Engineer: The target is a DNA-binding protein from a Pseudomonadota bacterium: MVEYLSEKALAKRWGIDFRTLQKWRCQGIGPPFIKIGIAVRYTPQSIKKFEKEHMHSATNNRRFSHKKNSSTTKK

The starting antibody Fv is: VH: EVQLVESGPGLVQPSQSLSITCTVSGFSLTDANVHWVRQSPGKGLEWLGVIYPNGDTQYNAAFISRLSITKDNSKSQVFFKMNSLQPNDTAVYYCDRNGGEGGGIAYWGQGTLVTVSA VL: DVLMTQSPLSLPVSLGDQASISCRSSQTSSQPIPLVILEWYLQKPGQSPKLLIYKVYYRAYGVPDRFSGSGSGTDFTLKISRVEAEDLGVYYCFQISVNSYTFGGGTKLEIK

Predicted structure:
């Protein structure tokens, strides 16, 4: 059986308020979910797909600079 | 078959209120969001607001002071009311069920033209 | 609110050409979770808009595979690999974020 994550577990994984997940479900824009009674559950596969498709690091971002190549980040 | 049909007054005098009824069939208002959108020649499509299954609403900030969306689930009707109309509110008004709820299917009404005379 | 800037305003093509339409959000995503999810709509003359693409990448029911959506962050693109006559009309992007729903200004795809 596929192990499903609760909305609180997923919110903890992403570092967000679980109420954001509730709003996204109402808006129809979050990862796929199922309901078991009143409980909402997410599969690991749908979570990983959503992460790949929609979650992007801000790594370009913020300007890190060029201070040297100090940082060992690759380009 | 899913349908949404707008019914509105056609002509509105300046500073009056607009009331439009969206009658839905083929689905329950407890299962889907209903959005309101208008289209005018100068602005294209403009999102106005949404009512969610539980009755919560969200409005475009430019309209929130004069817009109210309500519904009657048992009558399958959504009610759009906008106050203080001006000539630049002339547009075709739509209700729609957007497809973002995981289905990839959106349904739009045919729209109703509302003209605000001078 | 999030603004959506759509370009070009008009895109004249010949049948069989590839077409590419872009949409840019005023909101930048610096979060691990996107602040903007995008849809694409086509409106043909005299008709209500029809959904083409949802959640940035996915074709709506019945939409041919010559339509594809791409993008991330603030920049989004709709491509049509081989334009057909039934593809002519006005295309709108539509963004969904927690506190905002916004259409782009539209792009008219027309025969040159």
């Amino acid at each position: 059986m596929v192990e499903y994550l609760s909305e609180k577990a997923l919110a903890k994984r992403w570092g967000i308020d679980f109420r954001t997940l509730q709003k996204w479900r109402c808006q129809g824009i979050g990862p796929p979910f199922i309901k078991i009674g009143i409980a909402v559950r997410y599969t690991p596969q749908s979570i990983k797909k959503f992460e790949k498709e929609h979650m992007h690091s801000a790594t370009n971002n913020r300007r890190f600079s060029h201070k040297k190549n100090s940082s060992t980040t690759k380009k | 078959e899913v349908q949404l049909v707008e019914s509105g007054p056609g002509l509105v005098q300046p500073s009056q209120s607009l009331s439009i009824t969206c009658t839905v069939s083929g689905f329950s208002l407890t299962d889907a969001n209903v959005h309101w959108v208008r289209q005018s020649p100068g602005k294209g499509l403009e999102w106005l607001g949404v009512i969610y299954p539980n009755g919560d609403t969200q409005y475009n900030a430019a309209f929130i002071s004069r817009l109210s969306i309500t519904k009657d689930n048992s009558k399958s009707q959504v009610f759009f009311k906008m106050n203080s109309l001006q000539p630049n509110d002339t547009a075709v008004y739509y209700c729609d069920r957007n497809g973002g709820e995981g289905g990839g299917i959106a349904y739009w009404g045919q729209g109703t033209l509302v003209t605000v005379s001078a | 609110d999030v603004l959506m800037t759509q370009s070009p305003l008009s895109l004249p093509v010949s049948l069989g050409d590839q077409a590419s339409i872009s949409c840019r959000s005023s909101q930048t995503s610096s979060q691990p979770i996107p602040l903007v999810i995008l849809e694409w709509y086509l409106q043909k003359p005299g008709q209500s808009p029809k959904l083409l693409i949802y959640k940035v990448y996915y074709r709506a029911y019945g939409v041919p595979d010559r339509f594809s959506g791409s993008g991330s962050g603030t920049d989004f693109t709709l491509k049509i690999s081989r334009v057909e006559a039934e593809d002519l009309g006005v295309y709108y992007c539509f963004q969904i974020s927690v506190n905002s729903y916004t259409f782009g200004g539209g792009t008219k795809l027309e025969i040159k």

How does it sit?

Analyst: All structures and binding changes here are computed, with no measurement to confirm them. Binder residues are labelled heavy or light, and numbering is sequential along each chain.

Light CDR1 covers a largely hydrophobic patch, with light Ile33 against target Trp14, Ile16, Trp24 and Met55. In CDR3, light Ile96 rests on target Gln27 and Ile29, while light Tyr101 and the light Ser97 backbone hydrogen-bond to that glutamine. Light CDR2 meets target Glu53 and His54, and the heavy chain reaches target Lys23 and Cys26. This is our baseline.

Engineer: What about heavy Gly100Leu with light Tyr101Met, in the CDR3 loops?

Analyst: Predicted affinity decreases sharply. No reliable pose emerges, but methionine cannot reproduce tyrosine's hydroxyl bond to target Gln27, and leucine might crowd target Gly28.

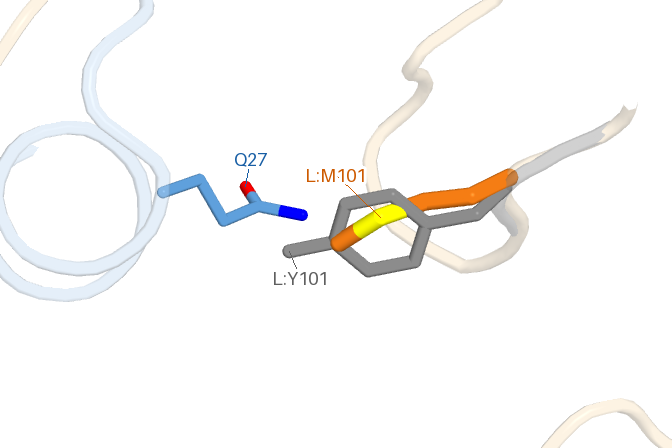
Light Tyr101Met overlaid near target Gln27, with the old side chain gray, the new orange and the target blue. Each close-up shows one of several predicted models, with close polar atoms joined by dashes; the text follows the consensus of the predictions, so the two can differ.

Engineer: And light Pro32Leu in CDR1 with light Ser97Gly?

Analyst: It ranks far worse, and its placement is uncertain. Proline only grazes target Met55, and serine binds target Gln27 through its backbone, so the cost may lie in looser loops.

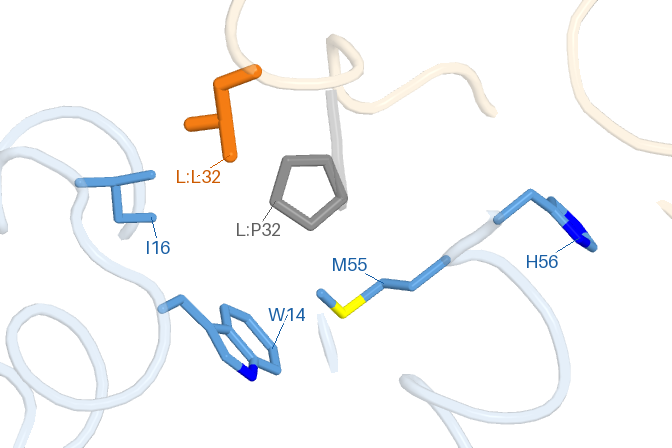
Light Pro32Leu overlaid near target Trp14, Ile16 and Met55.

Engineer: Heavy Gly100Ser, light Pro32Ile and light Tyr101Met?

Analyst: A much weaker binder is expected. The new contacts are unresolved, though losing both proline's rigidity and tyrosine's bond to target Gln27 could matter.

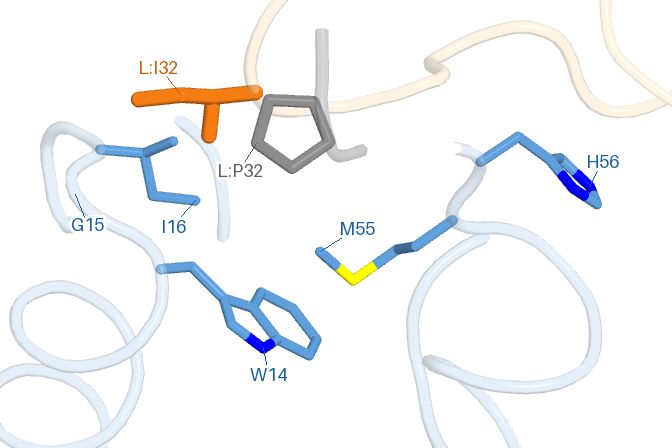
Light Pro32Ile overlaid near target Trp14, Ile16 and Met55.

Engineer: How about heavy Gly102Tyr in CDR3 and light Tyr58Gln in CDR2?

Analyst: The ranking is about level, so the baseline stays. The new tyrosine finds no lasting partner, and hydrogen bonds to target Lys49 and Glu53 disappear. A shift brings light Leu35 onto target His54, perhaps compensating.

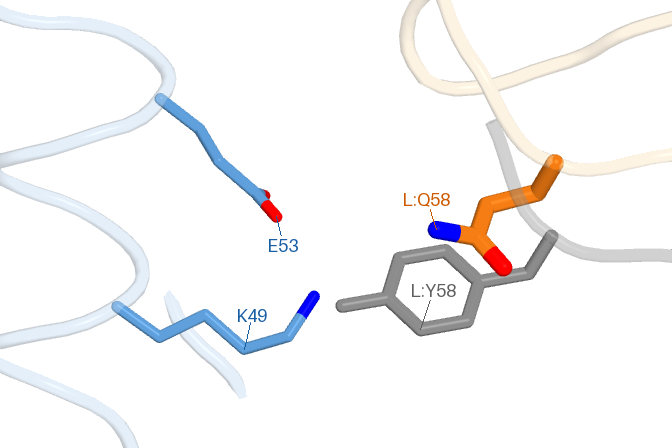
Light Tyr58Gln beside target Lys49 and Glu53.

Engineer: Light Pro32Val, Ile37Gly and Ser97Ala?

Analyst: The predicted effect is negative. The pose is unclear, but glycine removes a CDR1 side chain lying against target Ile29 and His54, a plausible cost.

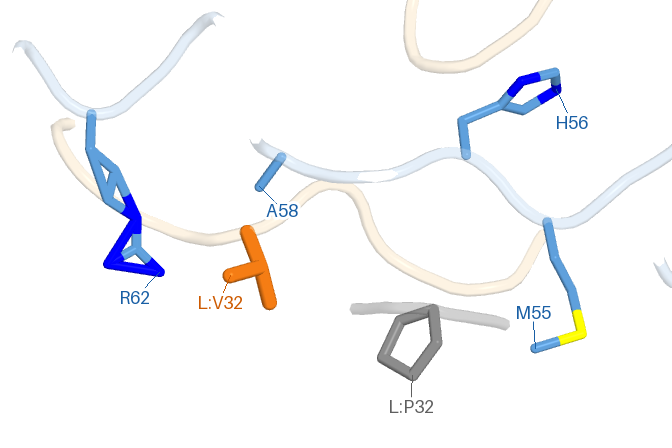
Light Pro32Val overlaid near target Met55 and His56.

Engineer: Heavy Gly100Thr with light Val98Thr, both in CDR3?

Analyst: Predicted affinity increases, making this the baseline. Light Thr98 is valine's size but adds a hydroxyl, and packing against target Trp24 becomes a hydrogen bond. Heavy Thr100 has no stable contact. The bond may help, although the mutations come together and the binder also moves.

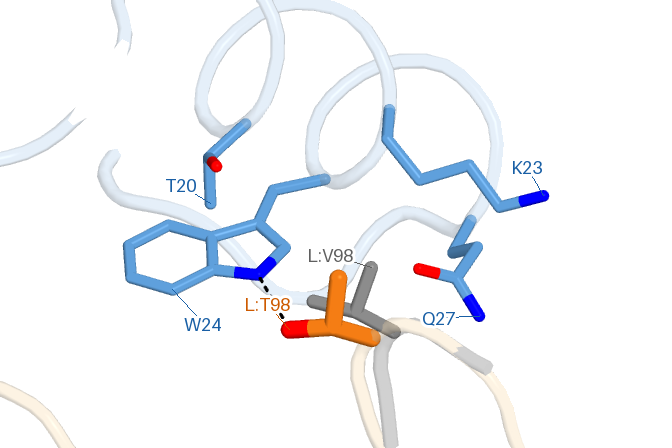
Light Val98Thr overlaid near target Lys23, Trp24 and Gln27.

Engineer: Light Ile37Leu, Ile96Met and Tyr101Trp?

Analyst: That ranks far worse, without a dependable pose. Both isoleucines lie against target Ile29 and tyrosine bonds to target Gln27, so reshaping them together may spoil a close fit.

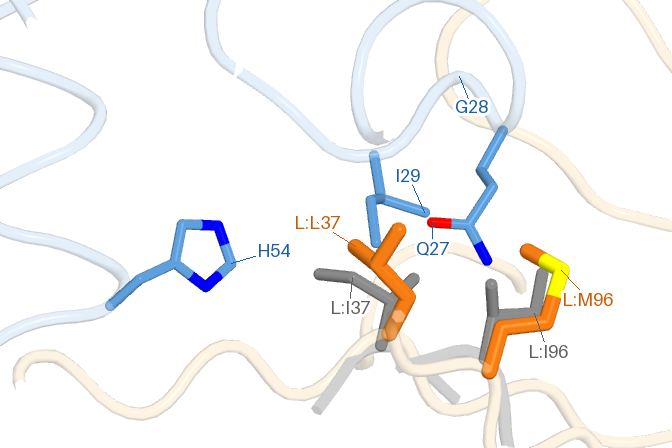
Light Ile37Leu and Ile96Met overlaid near target Gln27, Ile29 and His54.

Engineer: What do heavy Glu101Gly in CDR3 and light Ile37Val do?

Analyst: Predicted affinity is essentially unchanged, and neither is kept. Despite a shifted pose, valine still covers target Ile29, suggesting a smaller branched side chain suffices. The glycine merely brushes target Gln27.

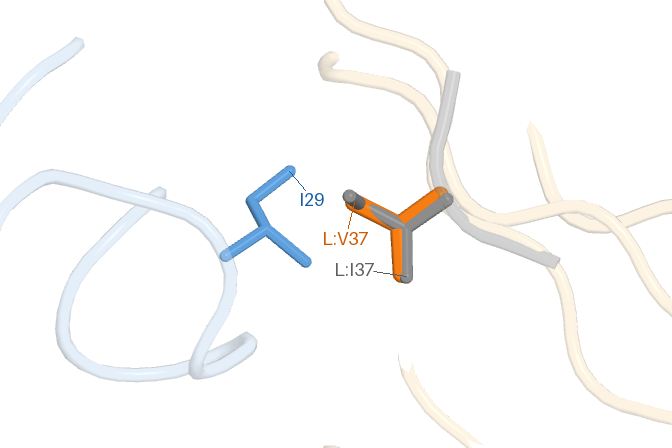
Light Ile37Val overlaid near target Ile29.

Engineer: Heavy Asp56Asn in CDR2, with light Gln31Ser and Thr98Asp?

Analyst: This design ranks worse. Light Asp98 trades the bond to target Trp24 for a backbone bond to target Lys23 as the binder moves. That loss may outweigh the asparagine's new packing on target Lys75. Light position 31 remains unengaged.

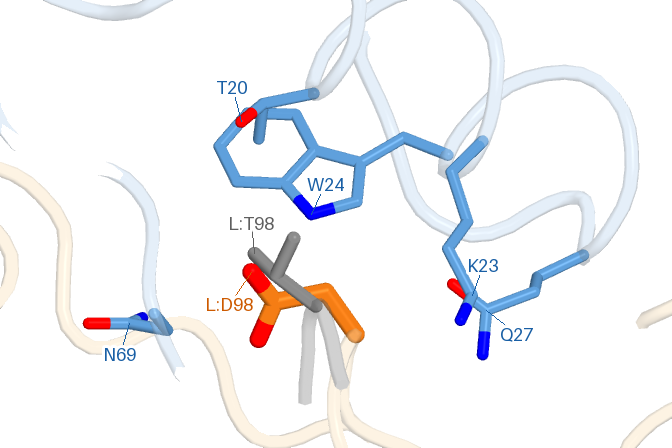
Light Thr98Asp beside target Lys23 and Trp24.

Engineer: Light Gln31Gly, Pro34Asp and Leu35Ala, all in CDR1?

Analyst: The predicted effect is positive, and all three join the baseline. Alanine retains leucine's contacts with target Trp24, Ile29 and Phe50 but releases His54. Aspartate skims that patch, while glycine stays free. Light Ile33 leaves target Ile16 and gains target Phe50 and Glu51, so the loop may be seating better as a whole.

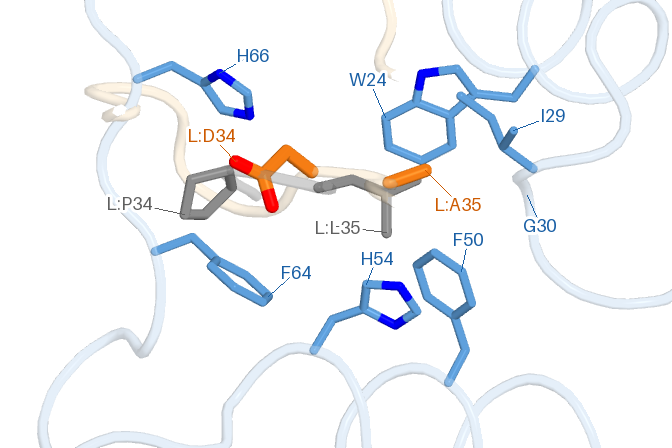
Light Leu35Ala and Pro34Asp beside target Trp24, Ile29, Phe50 and His54.

Engineer: Light Ser29Gly and Ile33Thr, in the same loop?

Analyst: Predicted affinity decreases steeply. Isoleucine's packing on target Trp14, Phe50, Glu51 and His54 gives way to glancing contacts in a shifted pose. Threonine is probably too small and polar for this aromatic surface. Light position 29 has no firm partner either way.

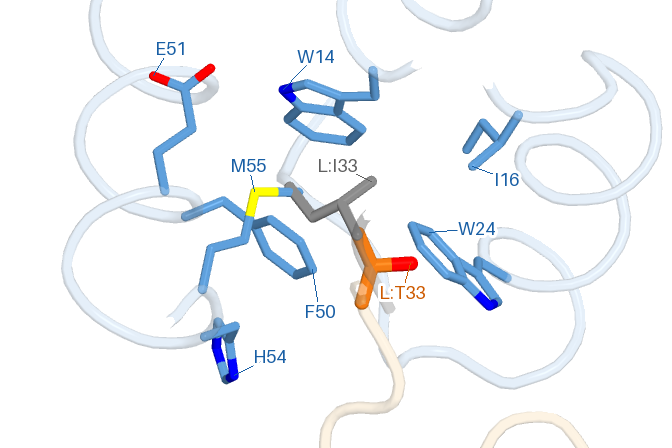
Light Ile33Thr beside target Trp14, Phe50 and His54.

Engineer: Light Ser30Asn, Tyr58Asn and Asn99Asp, one per CDR?

Analyst: The predicted effect is neutral, leaving the baseline unchanged. Light Asp99 forms a salt bridge with target Lys23, and the new asparagines make little contact. Light Ala35 loses target Phe50, which may offset the charge pair.

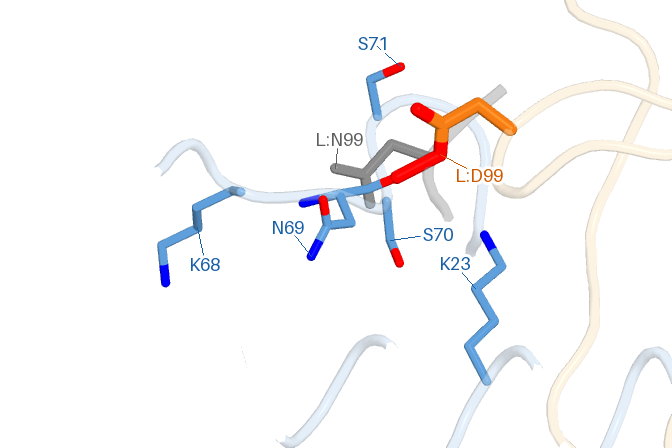
Light Asn99Asp beside target Lys23.

Engineer: Heavy Thr57Ile in CDR2, with light Pro32Ala and Ala35Ser?

Analyst: It is expected to bind much more weakly, and cannot be placed reliably. The baseline proline rests on target Ile16, and the alanine on target Trp24, Ile29 and Phe50, where burying serine's hydroxyl could be costly.

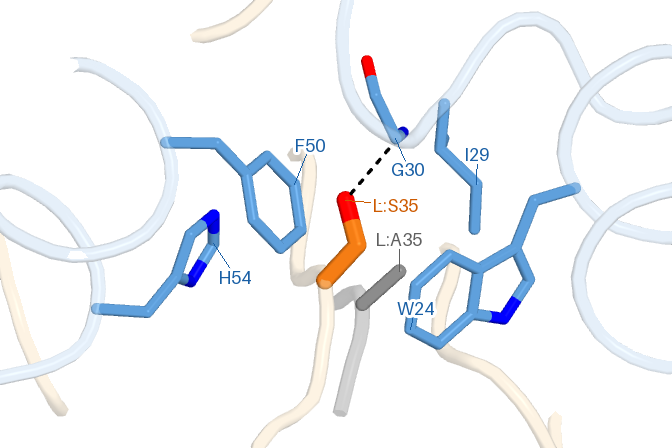
Light Ala35Ser beside target Trp24, Ile29 and Phe50.

Engineer: Light Pro32Ser, Ile33Asp and Tyr101Phe?

Analyst: The predicted effect is strongly negative. With no trustworthy pose, I can only infer that aspartate's charge suits target Trp14 and Phe50 poorly. Phenylalanine also lacks the hydroxyl for target Gln27.

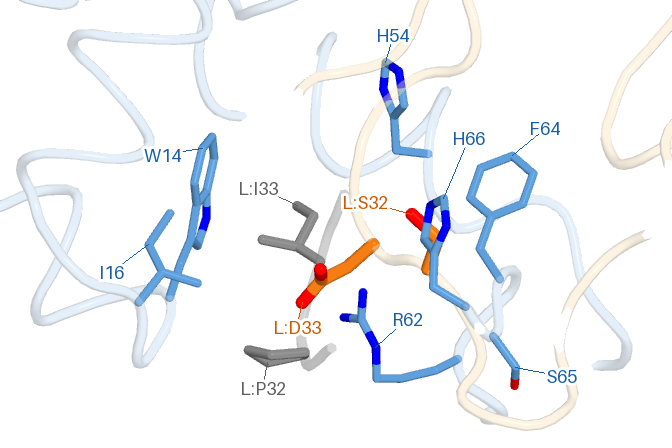
Light Ile33Asp and Pro32Ser overlaid near target Trp14, Ile16 and His54.

Engineer: Heavy Tyr59Asp in CDR2 and light Ile96Phe?

Analyst: The pair ranks far worse, which the contacts do not explain. Phenylalanine still meets target Ile29, and heavy position 59 has no persistent contact before or after.

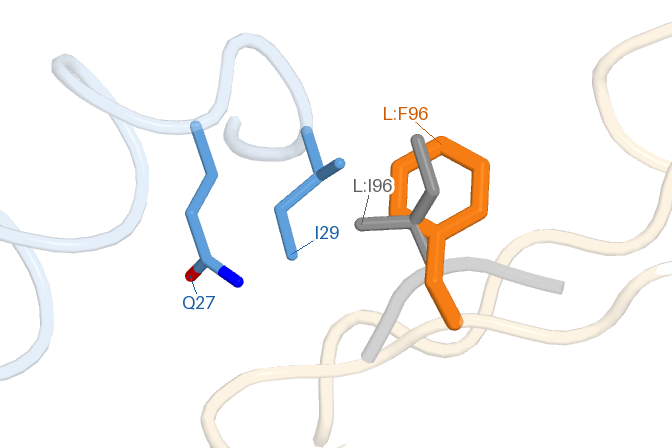
Light Ile96Phe beside target Gln27 and Ile29.

Engineer: Heavy Tyr52Arg in CDR2, with light Ile96Thr and Ser100Arg in CDR3?

Analyst: Predicted affinity decreases greatly, and the pose is unresolved. Polar replacements may sacrifice tyrosine's packing on target Cys26 and Gln27 and isoleucine's on target Ile29. The arginines also add positive charge against a basic target.

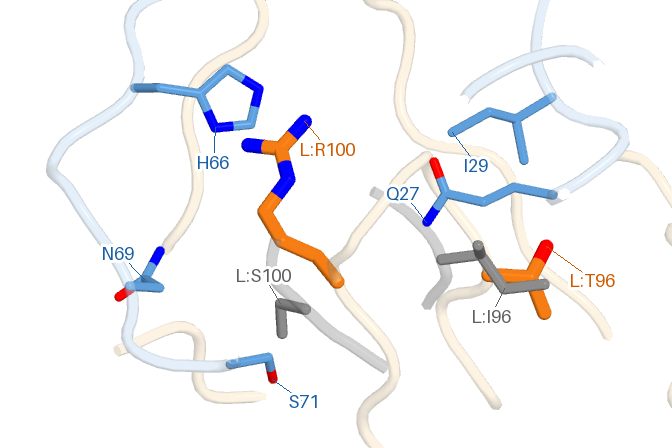
Light Ser100Arg and Ile96Thr overlaid near target Gln27, Ile29 and Asn69.

Engineer: Light Ser29Asp and Val36Ser in CDR1, with light Val56Asn in CDR2?

Analyst: A stronger binder is expected, and it becomes the baseline. The mutated residues hardly engage: aspartate grazes target His56, serine skims target His54 as valine does, and asparagine stays free. However, light Ile33 gains target Trp24, and light Asp34 pairs backbones with target His54. These may outweigh lost packing on target Cys26, Phe50 and Glu51.

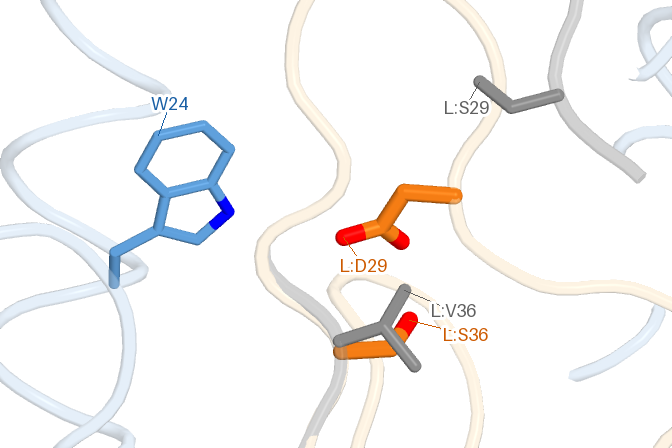
Light Ser29Asp and Val36Ser overlaid, with target Trp24.

Engineer: Which design is best overall?

Analyst: That last one, which ranks far better than the start: VH: EVQLVESGPGLVQPSQSLSITCTVSGFSLTDANVHWVRQSPGKGLEWLGVIYPNGDTQYNAAFISRLSITKDNSKSQVFFKMNSLQPNDTAVYYCDRNGTEGGGIAYWGQGTLVTVSA VL: DVLMTQSPLSLPVSLGDQASISCRSSQTDSGPIDASILEWYLQKPGQSPKLLIYKNYYRAYGVPDRFSGSGSGTDFTLKISRVEAEDLGVYYCFQISTNSYTFGGGTKLEIK

It carries heavy Gly100Thr and light Ser29Asp, Gln31Gly, Pro34Asp, Leu35Ala, Val36Ser, Val56Asn and Val98Thr. Its interface, predicted with moderate confidence, also includes backbone bonds from heavy Thr57, Tyr59 and Ala61 and light Asn99 to the target's tail, between Ser70 and Lys74.

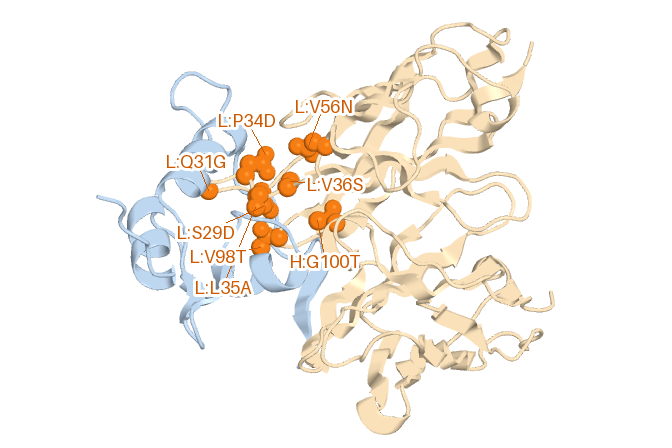
The final complex, with the target pale blue, the binder pale orange and mutated side chains as orange spheres.

Engineer: So what does this target want?

Analyst: The predictions favor hydrophobic light Ile33 against target Trp14, Trp24, Phe50 and Met55, flanked by rigid light Pro32 and small, nonpolar light Ala35. In CDR3 they favor aliphatic light Ile96 on target Ile29, with hydroxyl-bearing light Thr98 and Tyr101 bonding to target Trp24 and Gln27, respectively.

They disfavor polar side chains at light 33 and 35, and designs replacing light Pro32, Ile96 or Tyr101 consistently rank worse. Because the mutations come in groups, each single-position preference remains an inference.